# A minibinder against an Acidithiobacillus thiooxidans DUF1828 protein

The target, a DUF1828 domain-containing protein: MDVKIFAHNGRMLIKSPFSFADCDPLLLYVEKRPDGIVRLTDGGRIRTYLRDENTSSSKGDLEKRIQHILKHMGVGVQEKDGQIFMDVSQDQIRSAVFQLSETIARLMDALER

The starting minibinder, 79 residues long: SEAALEALLLAAEFIIVEEGITSEEDFRAAMRRLAEQVEEGEDEDLPSVAEVFRDLEENHPESYAEYERRVEELIAARQ

The site centres on the target's N-terminal strands, which present hydrophobic I5, F6 and M12, with K4, H8, K15 and K32 among their polar neighbours. A target helix adds Q90, D91, I93 and R94. Every structure and outcome here is a model's prediction, not a laboratory measurement.

Each mutant is built on and compared with the template, the best design so far. Residues are the binder's unless assigned to the target.

## The binder's central loop and its neighbours

The first substitution is P47K, in the loop between helices 2 and 3. The starting design has no reliable placement on the target, so P47 has no assignable partners. When P47K is applied, binding is predicted to weaken. The mutant cannot be placed either, which leaves no contacts to explain the loss.

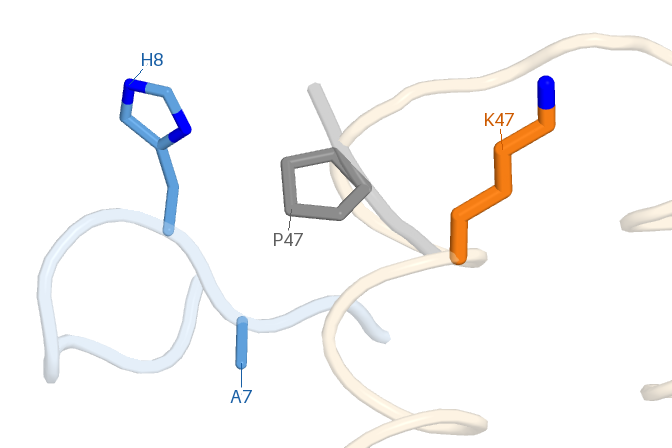
P47K beside target A7 and H8, with the old side chain gray, the new one orange and target residues blue. Only one of the repeated predictions is pictured each time, with dashes for its possible hydrogen bonds; the description keeps to bonds found in a majority of the models.

L10F+E40D+P47R enlarges a helix 1 side chain, shortens a loop acid and gives the loop an arginine, again with no prior contacts to go on. This mutant is a worse predicted binder than the template. Its docking remains uncertain, and the three effects cannot be separated.

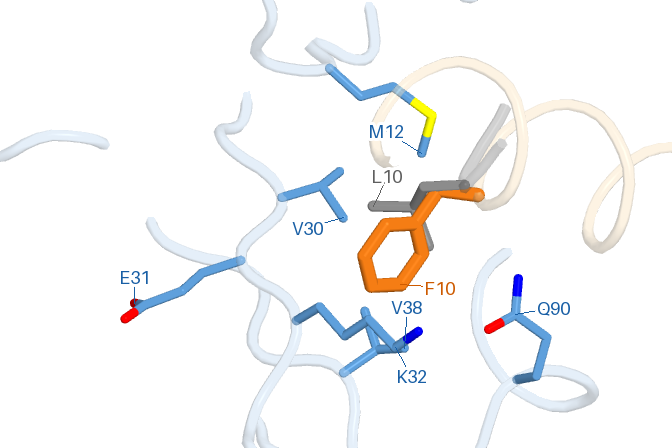
L10F with target M12, V30, E31, K32, V38 and Q90.

L46M trades a branched loop side chain, with no defined partners, for a more flexible one. Conservative as it looks, it impairs predicted binding. No dependable complex emerges to show why.

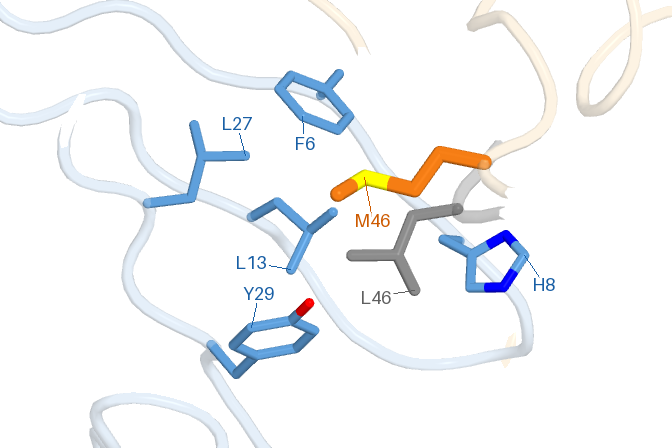
L46M near target F6, H8, L13, L27 and Y29, with the old binder laid onto the new pose.

E19V+E39M+V49P removes acids from helix 1 and the loop of the same unplaced template, and puts proline into helix 3. The predicted change in binding is a decrease. Proline may disturb that helix, but without a credible pose this is a guess.

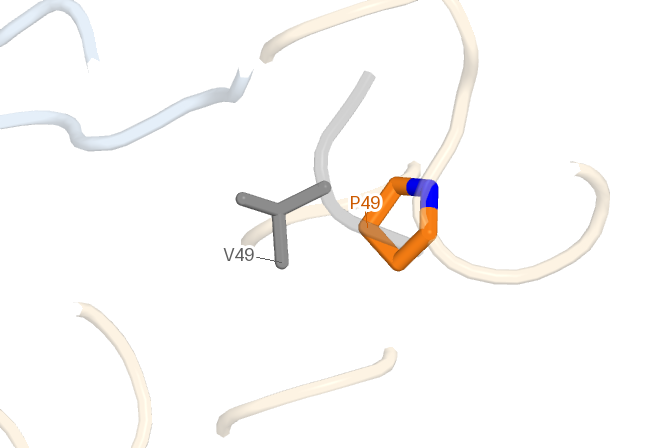
V49P, with the old binder laid onto the new pose and no target residue near enough to draw.

E39P replaces a loop glutamate, likewise without assigned partners. Introduced into the template, it produces a gain in predicted binding and is carried forward. The binder now has a defined pose, with P39 against target F6. Proline probably stiffens the loop while offering the aromatic ring a nonpolar surface.

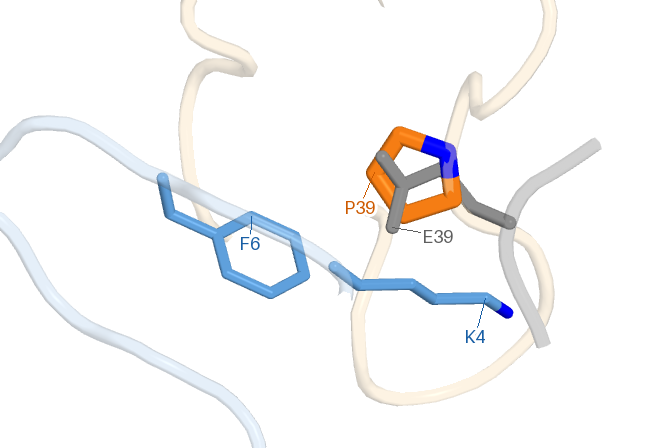
E39P with target K4 and F6.

## Along the target's N-terminal strands

In L10F+A11E+P47F, the outgoing L10 rests on target M12, E31 and K32, while A11 grazes target I5 and M12, and P47 skims target F6, A7 and H8. Set against the template, the mutant is a far weaker predicted binder. The defined pose is lost. Charge beside hydrophobic residues could be responsible, as could crowding by either phenylalanine.

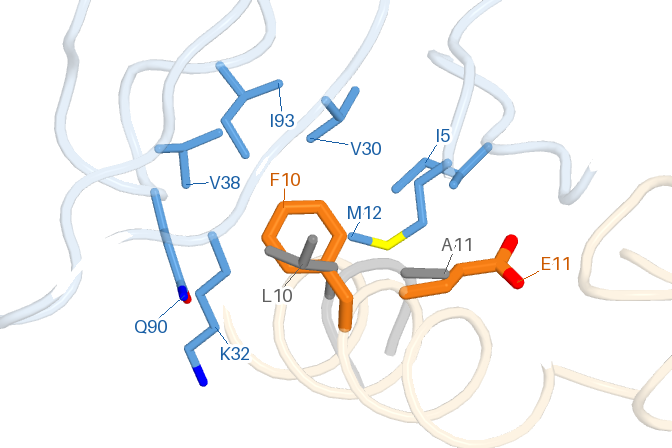
L10F+A11E among target residues including I5, M12, V30 and K32.

V49I adds a carbon to a helix 3 side chain lying against target I5 and F6. With this substitution, binding is expected to strengthen, and the mutant becomes the template. I49 contacts target F6 and A7, and Q37 gains a hydrogen bond to the backbone of target V3. The larger side chain may seat the binder better along the strand.

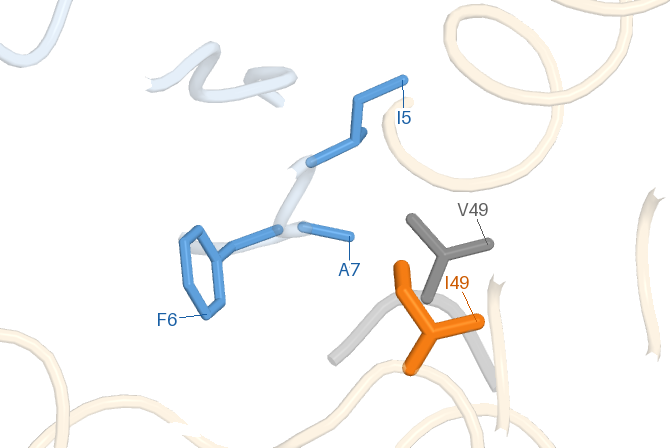
V49I with target I5, F6 and A7.

P47K returns, now replacing a proline that brushes target F6, A7 and H8. The mutant is predicted to bind about as well as the template, which is retained. K47 makes a main-chain hydrogen bond with target A7, plausibly because lysine has the amide hydrogen that proline lacks. Helix 1 gains some packing and loses some, and E40 loses its salt bridge to target K4, so the changes may cancel.

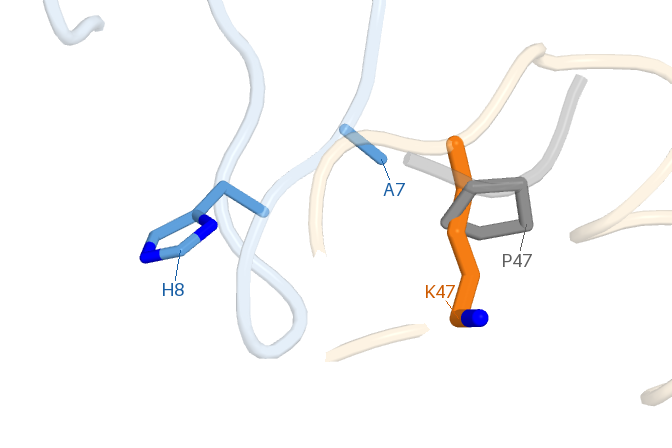
P47K with target A7 and H8.

V17R+L46M+S48P alters V17, which touches target D91; L46, which nestles against target F6, H8 and L13; and S48, which has no lasting partner. The combination sharply impairs predicted binding. R17 still touches target D91, but M46 keeps only target F6 and L13. Although F14 gains target V3, E13 loses its salt bridge to target K32, and binder A7 and L34 leave target A7 and I5, respectively. The scattered losses suggest a shifted fit without identifying its cause.

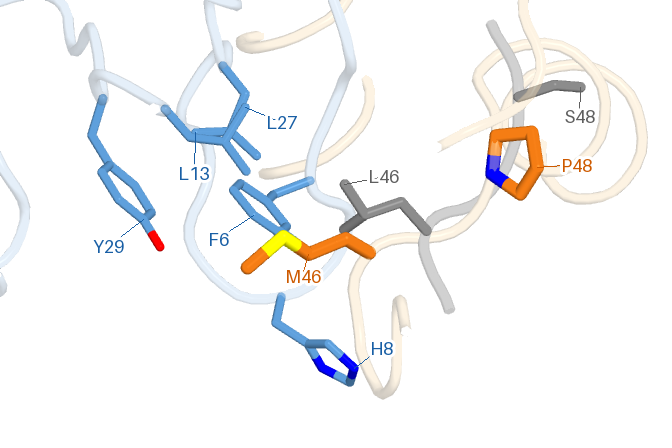
L46M+S48P with target F6, H8, L13, L27 and Y29.

A7P+L46M+S48P combines the same loop substitutions with proline in helix 1, where binder A7 meets target A7, G10 and R11. The computed change in binding is a large decrease. No reliable pose survives. Suspicion falls on the loop pair shared with the previous mutant, though A7P could contribute.

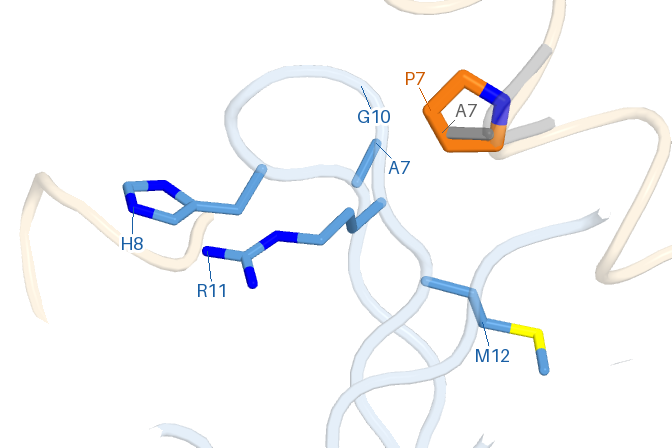
A7P with target A7, H8, G10, R11 and M12.

## Between the target's helix and strands

F14R+D43P+L46F changes both helix 1 and the loop. F14 sits among target M1, I5, M12 and I93, D43 touches target F6 and pairs with target K15, and L46 lies on target F6, H8 and L13. In the template, these substitutions produce a large loss of predicted binding. The binder can no longer be placed with confidence. Arginine in a hydrophobic patch is a likely cost, but either loop change could also hurt.

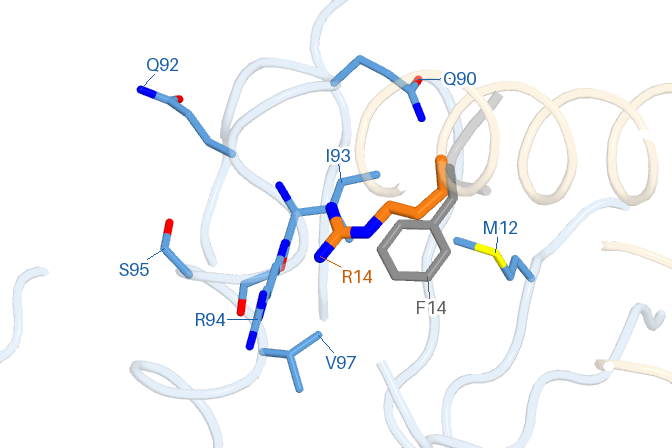
F14R laid onto the earlier design's pose, near target residues including M12, Q90, I93 and R94.

E18R+Q37L+E40D acts on polar contacts. E18 and E40 form salt bridges with target R94 and K4, respectively, and Q37 hydrogen-bonds to the backbone of target V3 and I5. Next to the template, this mutant is modelled as a much weaker binder. It has no settled pose, perhaps because R18 repels target R94, leucine's side chain cannot hydrogen-bond, or aspartate falls short.

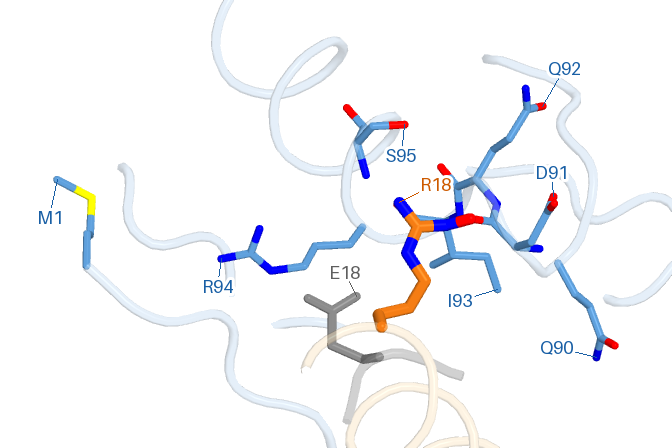
E18R near target residues including M1, D91 and R94.

## The target's strand edge and turn

L46M now comes alone, replacing the leucine against target F6, H8 and L13. When it is applied, binding is predicted to weaken greatly. Methionine by itself is enough to lose the pose, suggesting that this patch needs leucine's branched shape. It could also account for much of the loss in both mutants containing L46M+S48P.

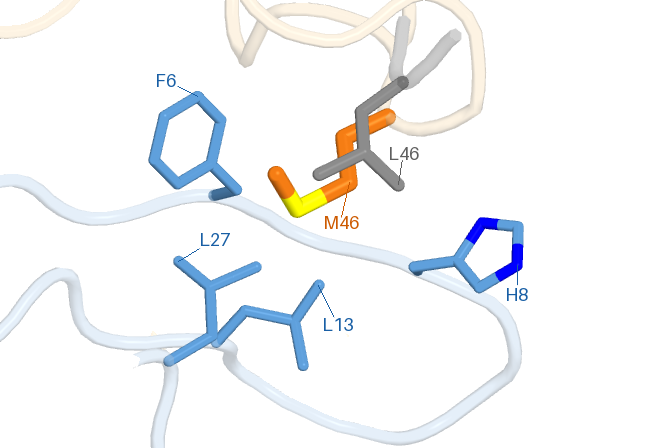
L46M with target F6, H8, L13 and L27.

A7V+L34Q+Q37D changes the alanine on target A7, G10 and R11, a helix 2 leucine on target I5, and the glutamine bonded to the backbone of target V3 and I5. The mutant is a better predicted binder and becomes the template. V7 covers target G10, R11 and M12. D37 has no persistent contact, but Q34 takes over its predecessor's hydrogen bonds while still touching target I5. That handover may help offset the lost salt bridge between E40 and target K4, although no substitution can be credited alone.

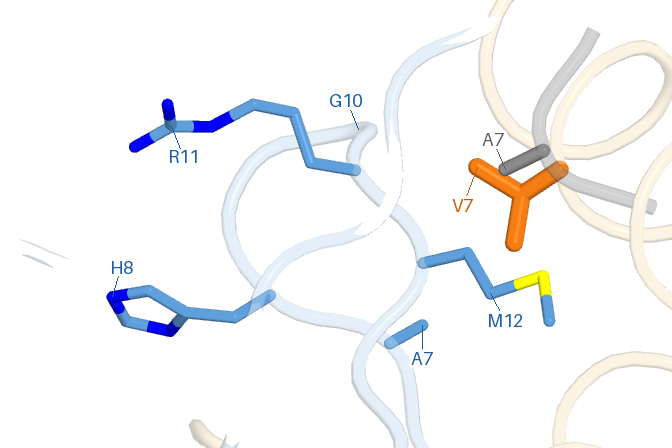
A7V with target A7, H8, G10, R11 and M12.

A11V enlarges a helix 1 alanine that now rests on target I5. This small addition severely impairs predicted binding. V11 touches target I5 and M12, and I49 gains target F6, but S48 leaves that ring, and backbone hydrogen bonds vanish between R33 and target K4 and between D45 and target H8. Valine may wedge the helix outward, adding local contact at the expense of the overall fit.

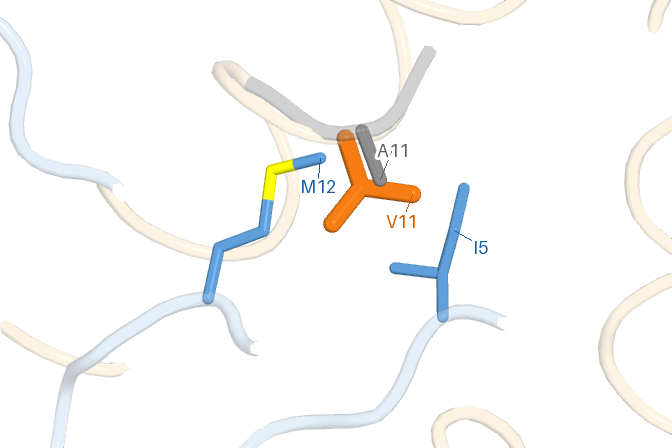
A11V with target I5 and M12.

V7P+V17R+P47K replaces V7 on target G10, R11 and M12, V17 on target D91, and P47, which by now both touches target A7 and shares a main-chain hydrogen bond with it. The predicted change in binding is an increase, and all three are kept. P7 adds target A7, R17 spans target Q90 and D91, and K47 retains a main-chain bond with target A7. Elsewhere, E13 hydrogen-bonds to target Q90, and E36 trades a backbone bond to target K4 for packing against target K4 and F6. Proline may fit the target's turn, and arginine its polar helix, but their shares are unresolved. Each of the new residues appeared earlier in a losing mutant, so context seems to matter.

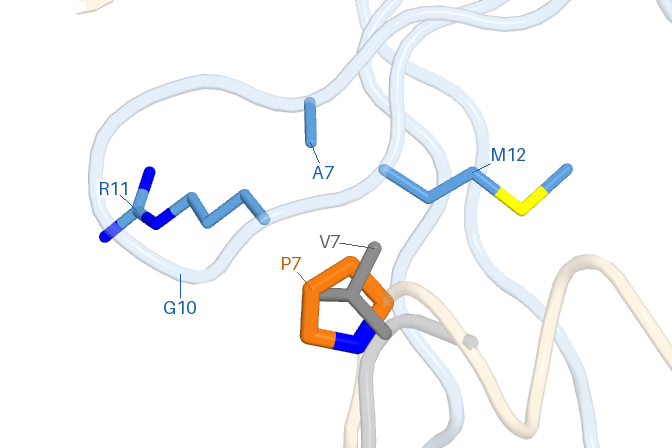
V7P with target A7, G10, R11 and M12.

## The interface as a whole

This last mutant is the best design overall, and is predicted to bind far better than the start. It carries A7P+V17R+L34Q+Q37D+E39P+P47K+V49I.

Its sequence: SEAALEPLLLAAEFIIREEGITSEEDFRAAMRRQAEDVPEGEDEDLKSIAEVFRDLEENHPESYAEYERRVEELIAARQ

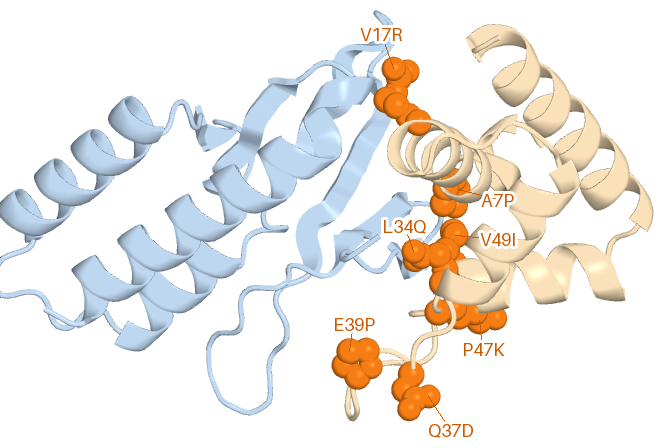
The final complex, with the target pale blue, the binder pale orange and side chains that differ from the start as orange spheres.

The predictions favor a helix with a hydrophobic face: L10 against target M12 and V30, and F14 among target I5, M12, I14 and I93. Position 7 takes a compact valine or proline, while position 11 does much better as alanine than as valine. Charged residues line the rim, with E13 paired to target K32, R17 beside target D91 and E18 against target R94, though none is tested alone.

Along the target's first strand, the favored design engages the backbone, through the Q34 side chain at target V3 and I5 and through the main chains of I49 and K47 at target I5 and A7. The best-supported choices come from single substitutions: proline at 39 and leucine at 46, both against target F6, and isoleucine at 49. The predictions argue against methionine at 46 and extra bulk at 11 and, less directly, against charge at 11 or 14 and charge reversal at 18.